Student: A tryptophan stands out at this site on dephospho-CoA kinase from Planctomycetota, and I have a 93-residue minibinder to go with it.
The target is: MPSRAWRRGKPTIGLCGGIGSGKSTVARLFGELGCLVIDSDALNREVLKREDVRRRLVEWWGCSILDADGELDRAKVAKIVFSDPQQRDRLESLTHPLIGEAREAMILQGLTEPKVKAFILDSPLLFERNLDRLCDSVVFVDSSEPARIKRLEKSRGWDAATIRARERWQLPLEEKRRRSQYRIPNDGSLDELRTHVARVLRDLLSRSAPQG
The starting binder is: GDEEGEETEEEKEEKEKKEKSREELVEIVEEQMRKEVKELVKDEGKITEEQAEEYLRILRLKFGQLFSMFDDVLEGQYERLDNILVEFVRSYL

Structure prediction before any mutation:
Amino acid sequence: MPSRAWRRGKPTIGLCGGIGSGKSTVARLFGELGCLVIDSDALNREVLKREDVRRRLVEWWGCSILDADGELDRAKVAKIVFSDPQQRDRLESLTHPLIGEAREAMILQGLTEPKVKAFILDSPLLFERNLDRLCDSVVFVDSSEPARIKRLEKSRGWDAATIRARERWQLPLEEKRRRSQYRIPNDGSLDELRTHVARVLRDLLSRSAPQG
Amino acid sequence: GDEEGEETEEEKEEKEKKEKSREELVEIVEEQMRKEVKELVKDEGKITEEQAEEYLRILRLKFGQLFSMFDDVLEGQYERLDNILVEFVRSYL
């Protein structure tokens, strides 16, 4: 079923790609063209900063999960949720609906803003967390392995072995590409990338939502 | 201030330790996942090798989802991660 936003002319576009593919640059370019970028990691962080959420976690796990500043000690939270599936389920049952509400609120607000043309759902694990089911189309940011490795060595100091290990713990890039409706190559200049992003957005906006 | 141009011996040694820790992390995670899945096949006899490979695939994806949320706070602490990995793998099998 097409999303309610797409039926109102504003599709939700999922954005995926390999580690180091330049997905964040593509997201920014979509934003410059009038898309509202929904950053899933930012939403998760905002939910975890809510006073009511932190209070609930302290009720479950005690004040020991707070640091000296009264913020969540993420290392202690990790220890709990990696080692205890019931506590993992508790945390996800609390936070996932709140993240979903925050995402929906952004979409509803964007539907009322004439300048917003579409929504970009930017998640590092789009397919792995089934967020693609919220998208009307998915765009795959396609960059060669050498280019991706070079970017990550420069930006994070990761070696090729670390990058390949992290990719092993995600869906294979070929599967992500196969499940995507659009491809944006990112092996050339920034101007070439802008042209690709604009072309893909133009095509997406020219399509009418399917009738059920 | 000028670490790009003049790495101290201490900085070089710390960088090498972080690189080794990442490589050891990969080995620890993969070995533990394979071990626990193999024990499930061996001890219960209720799953095929094909089912075992599917469980391993699922474990890798579930681990990746959790690890991506916390890798910054777990990096460089592989002894702590080793204990967490045993509990994590057992929670799915």
How do they meet?

Tutor: That tryptophan, the target's W169, touches the binder's first two helices. The target's F82 meets the second and third helices and the loop between them, and arginines border both aromatic rings. All the structures and binding changes we discuss are computed predictions, not observations. Each round is compared with the parent sequence, the best design so far.

Student: What does L61F do in the binder's second helix?

Tutor: It is predicted to be harmful. L61 rests against the target's Q170 and L171, where a rigid ring may fit less well than leucine. The variant has no reliable pose, so that is an inference.

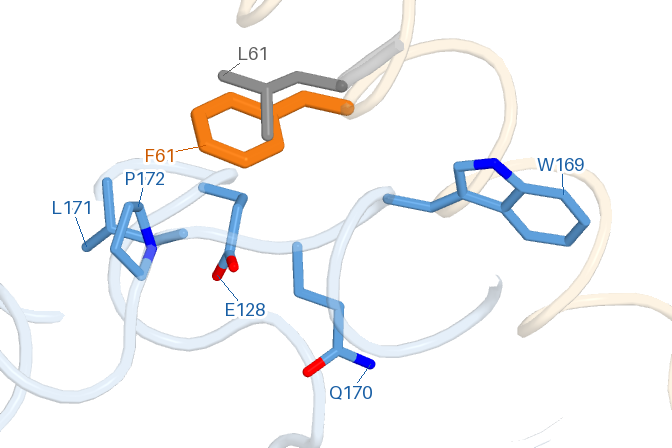
L61F near the target's Q170 and L171, with the old side chain gray, the new one orange and target residues blue. Dashes in these pictures mark polar contacts in a single prediction; some don't hold up in repeat predictions, and the text doesn't count them.

Student: And R60K, F63L, Q65R and F70Y together?

Tutor: They rank far lower. In the parent sequence, R60 touches the target's W169, F63 lies against both F82 and W169, Q65 hydrogen-bonds to the E128 backbone, and F70 covers V77, A78, V81 and F82. Losing a ring or adding a hydroxyl could disturb this greasy contact, but without a dependable pose no single substitution can be blamed.

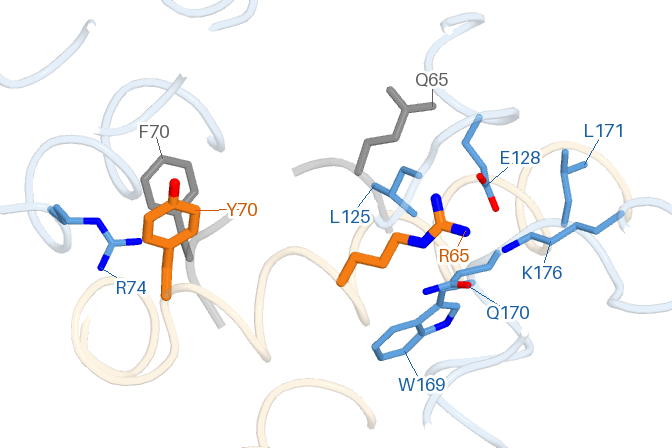
F70Y and Q65R laid onto the parent pose, with target residues including R74, L125 and E128.

Student: What about V29I, in the first helix?

Tutor: It is predicted to be harmless, ranking about the same. Isoleucine touches the target's W169 as valine does, and the binder's L85 gains contact with F82. The extra carbon seems tolerated here, but the substitution is not kept.

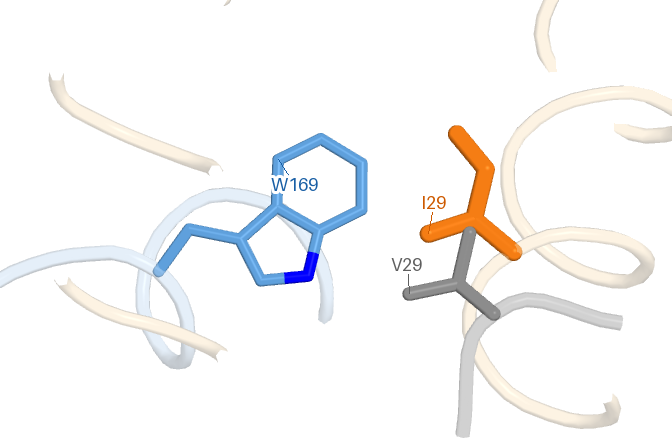
V29I beside the target's W169.

Student: How does I84R fare in the third helix?

Tutor: The binder is less likely to bind, by the model. I84 lies against the target's K79 and F82, so arginine would bring a long, positive side chain near a lysine. Crowding or repulsion is plausible, though no trustworthy pose shows either.

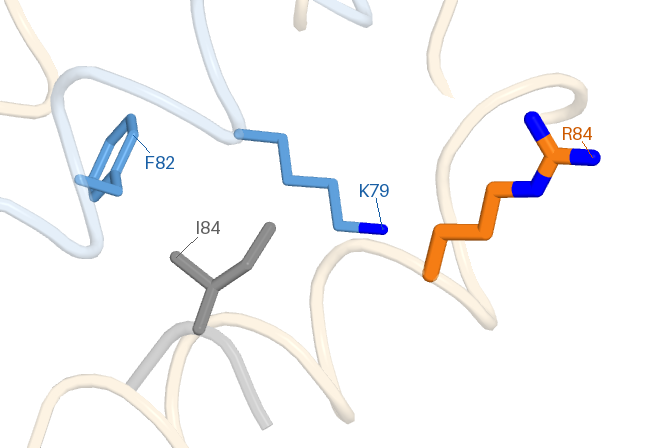
I84R laid onto the parent pose, near the target's K79 and F82.

Student: Next come F67D, L74W, F88E and S91W.

Tutor: That set is predicted to be very harmful, and its placement is uncertain. The binder's F67 normally contacts the target's R166 and W169, L74 and F88 touch F82, and S91 hydrogen-bonds to R88. Two rings become acids and two smaller residues become tryptophans, so lost hydrophobic contact and crowding could both contribute.

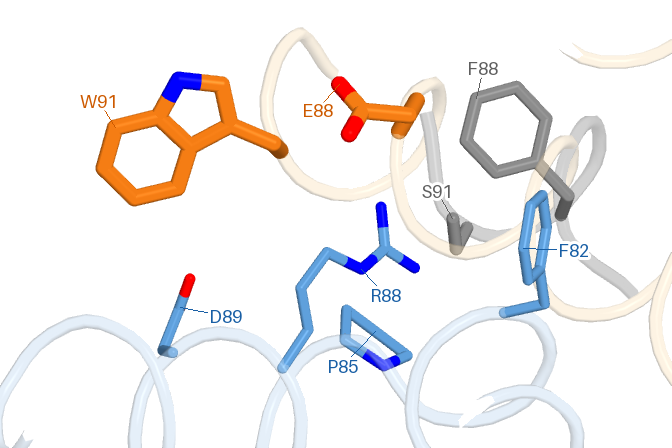
S91W and F88E laid onto the parent pose, near the target's F82, P85 and R88.

Student: What happens with E30D in the first helix?

Tutor: Its rank is essentially unchanged. The shorter acid keeps the salt bridge to the target's R168 but loses the hydrogen bond to W169. Elsewhere, the binder's E27 pairs with R168 and its E75 with R156, perhaps compensating. The parent sequence stays.

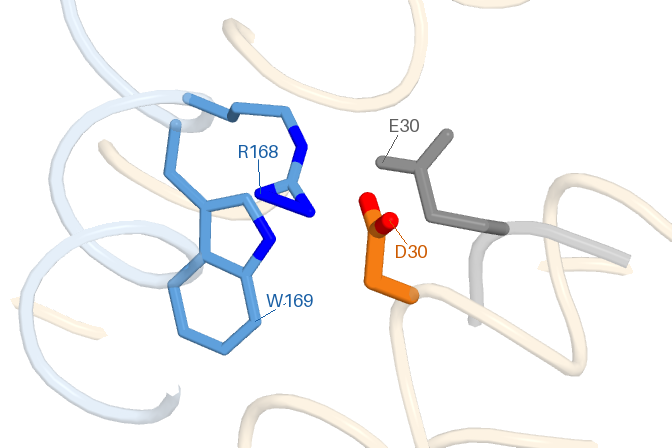
E30D beside the target's R168 and W169.

Student: And L61H, F67Y, L74Q and E87R?

Tutor: By the model, this variant is much less likely to bind. The first three add polarity where the binder touches the target's L171, W169 and F82, respectively, and E87R reverses a charge beside S83. Burying polar groups can be costly, but no clear pose emerges and the effects cannot be separated.

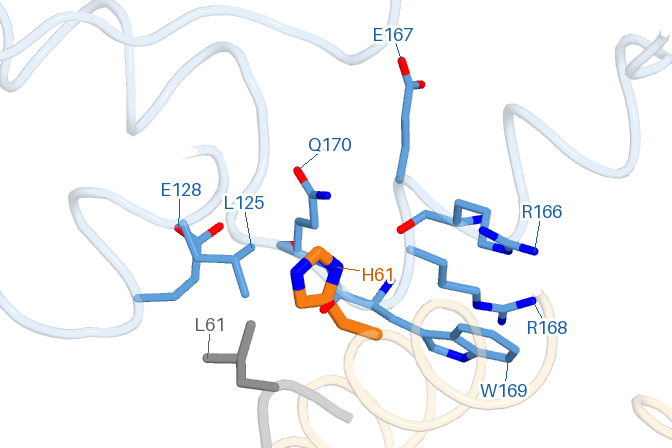
L61H laid onto the parent pose, with target residues including E128, W169 and Q170.

Student: What does I84S do?

Tutor: It ranks far higher and gives the new parent sequence. Serine keeps isoleucine's contacts with the target's K79 and F82, adds S83, and hydrogen-bonds to the K79 backbone. The binder's R22 and Y78 also gain hydrogen bonds, to the G157 backbone and R166, although Q65 loses its bond to E128 and F70 leaves F82. Given the arginine result, a small polar side chain probably lets this helix settle better against the target.

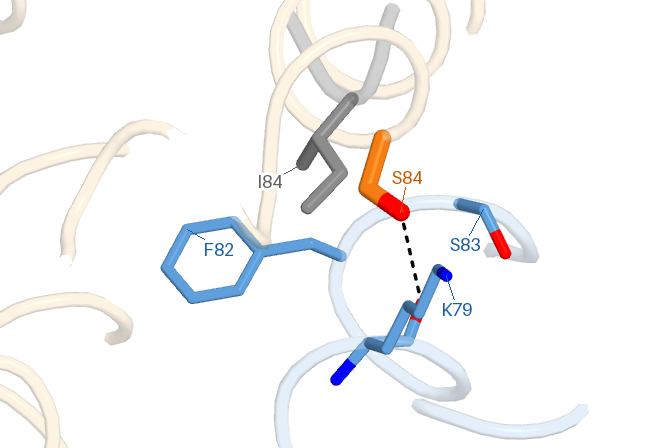
I84S with the target's K79, F82 and S83.

Student: From there, what about F70N, R80K, E87D and S91H?

Tutor: Together they rank much lower, with no convincing pose. The binder's F70 covers the target's V77, A78 and V81, a nonpolar patch that asparagine should suit poorly. But R80 grazes A75 and K79, E87 touches S83 and S91 touches P85, so those substitutions may matter too.

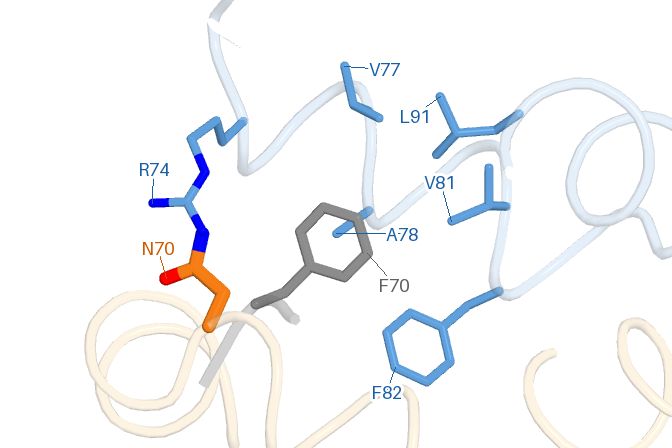
F70N laid onto the parent pose, near the target's V77, A78 and V81.

Student: How does V29I fare in this parent sequence?

Tutor: Here it is predicted to be very harmful. V29 still touches the target's W169, but the isoleucine variant cannot be placed reliably. The arrangement with S84 may leave less room, though the contacts do not explain the difference from the earlier round.

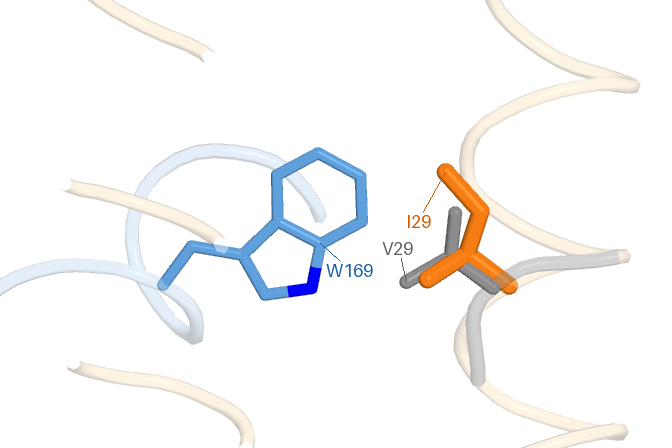
V29I near the target's W169.

Student: And V26I, about a turn earlier?

Tutor: It ranks far lower. Valine touches the target's A165, whereas isoleucine meets T162 and W169. The binder also loses Y78's hydrogen bond to R166 and L74's contact with A75, and its R34 comes near the like-charged R168. The larger side chain seems to nudge the interface out of register.

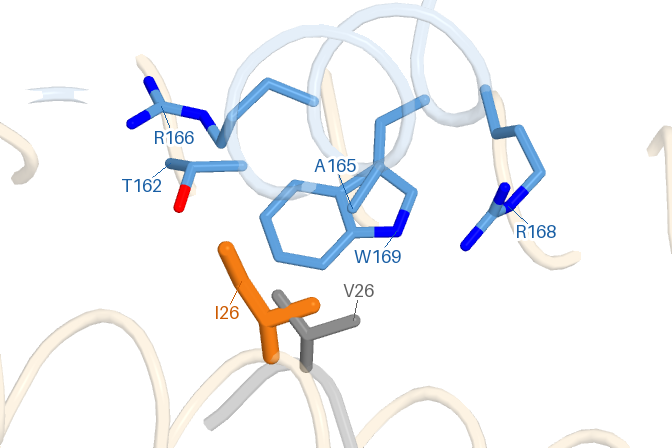
V26I with target residues including T162, A165 and W169.

Student: What do E23D, Q32R, L74V and L81Y do together?

Tutor: They are predicted to be helpful and are carried forward. The pose shifts. The binder's E23 sits near the target's like-charged D159, while D23 makes no lasting contact. R32 lies against F82 and P85, where glutamine had no stable partner, and V74 gives up leucine's contact with A75. Position 81 leaves A78, K79 and F82 to set its tyrosine against W169.

The first helix loses contacts with the target's G157, W158 and A165, but its S21 and E24 now bond to K79, and L25 meets A78. Aromatic contact and better charge pairing may explain the gain, though no substitution is isolated.

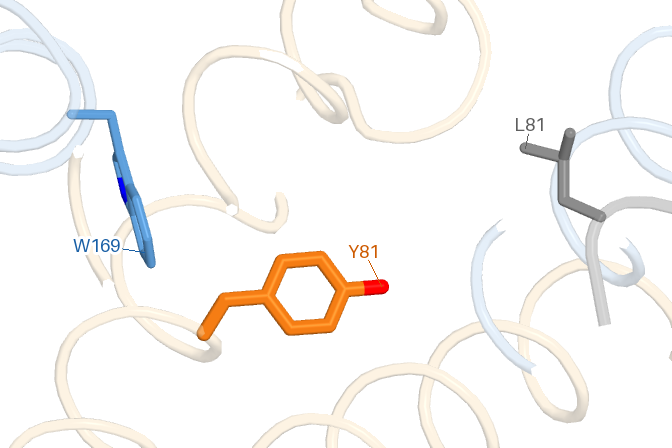
L81Y beside the target's W169, with the old binder laid onto the new pose.

Student: Next are E36Y, F63W, L66M and F67T.

Tutor: These make the binder far less likely to bind, by the model. Its F63 and F67 now each touch the target's F82 and W169, L66 meets F82 and R88, and E36 brushes P85 and R88. Enlarging one ring and removing the other may spoil the fit, but the variant has no reliable pose to check.

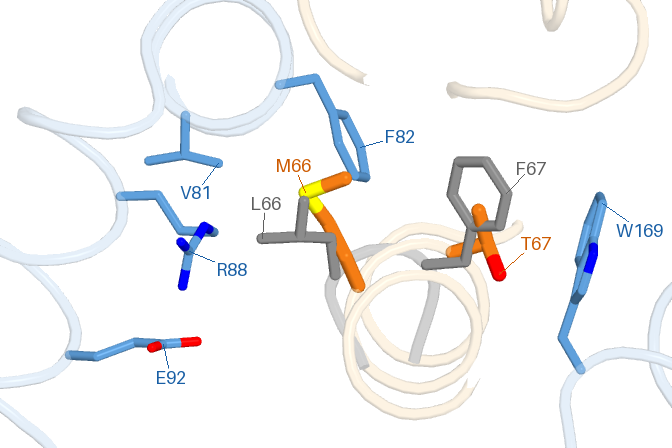
L66M and F67T with target residues including F82, R88 and W169.

Student: What does V29I do in the shifted pose?

Tutor: It ranks much lower, and its placement is doubtful. V29 now rests on the target's F82 instead of W169. Space may be tight here, and the harmless result in the starting design suggests that tolerance depends on the surroundings.

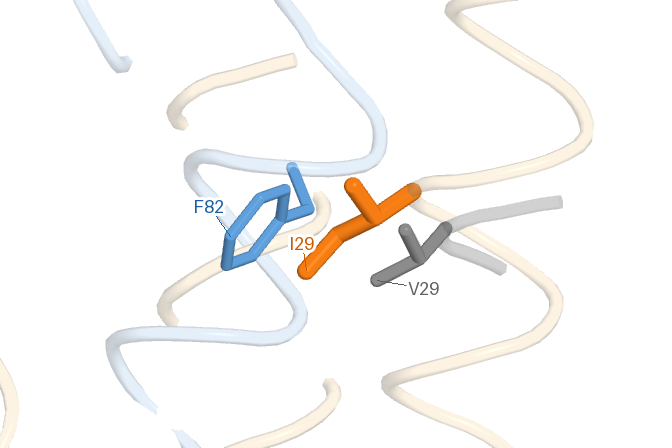
V29I laid onto the parent pose, beside the target's F82.

Student: And L25R, L59P, K62R and F67K?

Tutor: The combination is predicted to be strongly harmful, leaving no credible pose. The binder's L25 lies against the target's A78 and K79, and F67 against both aromatic rings, so positive charges would replace greasy contacts. L59 only skims W169 and K62 only skims R88, but proline could break the second helix. Any of these may contribute.

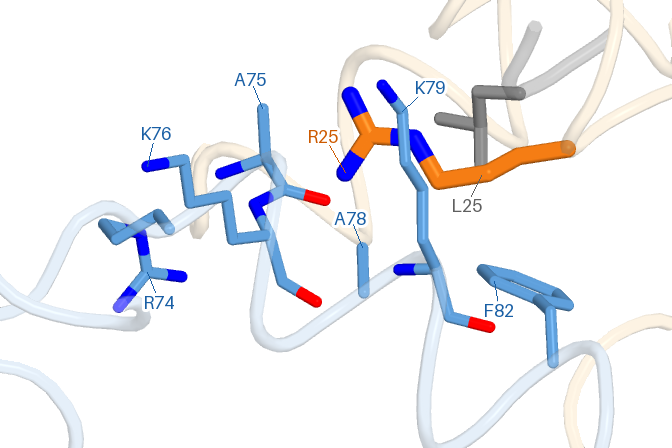
L25R laid onto the parent pose, near the target's A78, K79 and F82.

Student: What about L59K, Q65M, F67L and D72R?

Tutor: This variant ranks far lower and cannot be placed with confidence. Methionine lacks the amide of Q65, which again hydrogen-bonds to the target's E128 backbone. F67L removes a ring touching F82 and W169, and L59K adds charge near W169. D72R would turn a salt bridge with R74 into repulsion. Their separate costs are unknown.

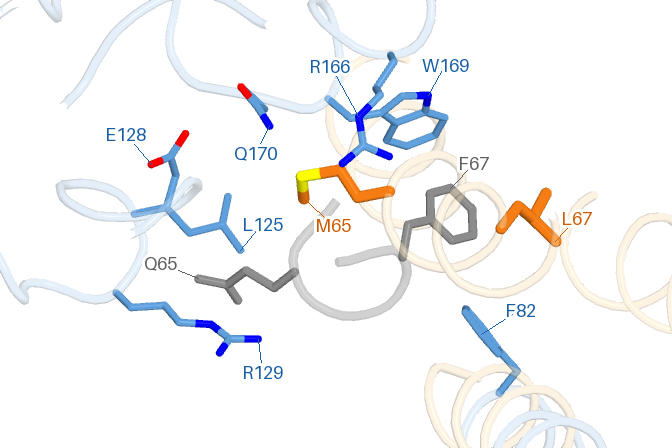
Q65M and F67L laid onto the parent pose, with target residues including F82, E128 and W169.

Student: Which design is best overall?

Tutor: The one carrying I84S plus E23D, Q32R, L74V and L81Y. It ranks far higher than the start, with a confidently predicted interface.
Its sequence is: GDEEGEETEEEKEEKEKKEKSRDELVEIVEERMRKEVKELVKDEGKITEEQAEEYLRILRLKFGQLFSMFDDVVEGQYERYDNSLVEFVRSYL

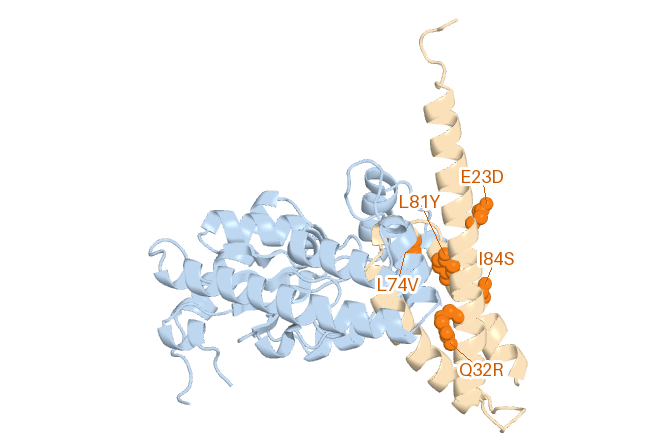
The final complex, with the target pale blue, the binder pale orange and side chains that differ from the start as orange spheres.

Student: So what does this target want from a binder?

Tutor: The predictions favor hydrophobic cover for its F82 and W169. The binder's F63 and F67 touch both. V29, L66 and the long side chain of R32 lie on F82, while M33, Y78, Y81 and L85 gather on W169. F70 covers the target's V77, A78 and V81.

Around that core, they favor acids facing the target's positive residues: binder E24 with K79, D71 with R166, D72 with R74, E75 with R156 and D82 with R168. The binder's Q65 and Y78 add hydrogen bonds. Many of these preferences rest on modelled contacts or grouped substitutions.

Single substitutions favor serine over isoleucine or arginine at binder position 84, although S84 is no longer a main contact after the pose shifts. They argue against phenylalanine at 61 and, once S84 is present, against enlarging the valines at 26 and 29. More tentatively, the predictions favor keeping charged or small polar side chains out of the aromatic core, and avoiding new positive charges opposite the target's lysine and arginines.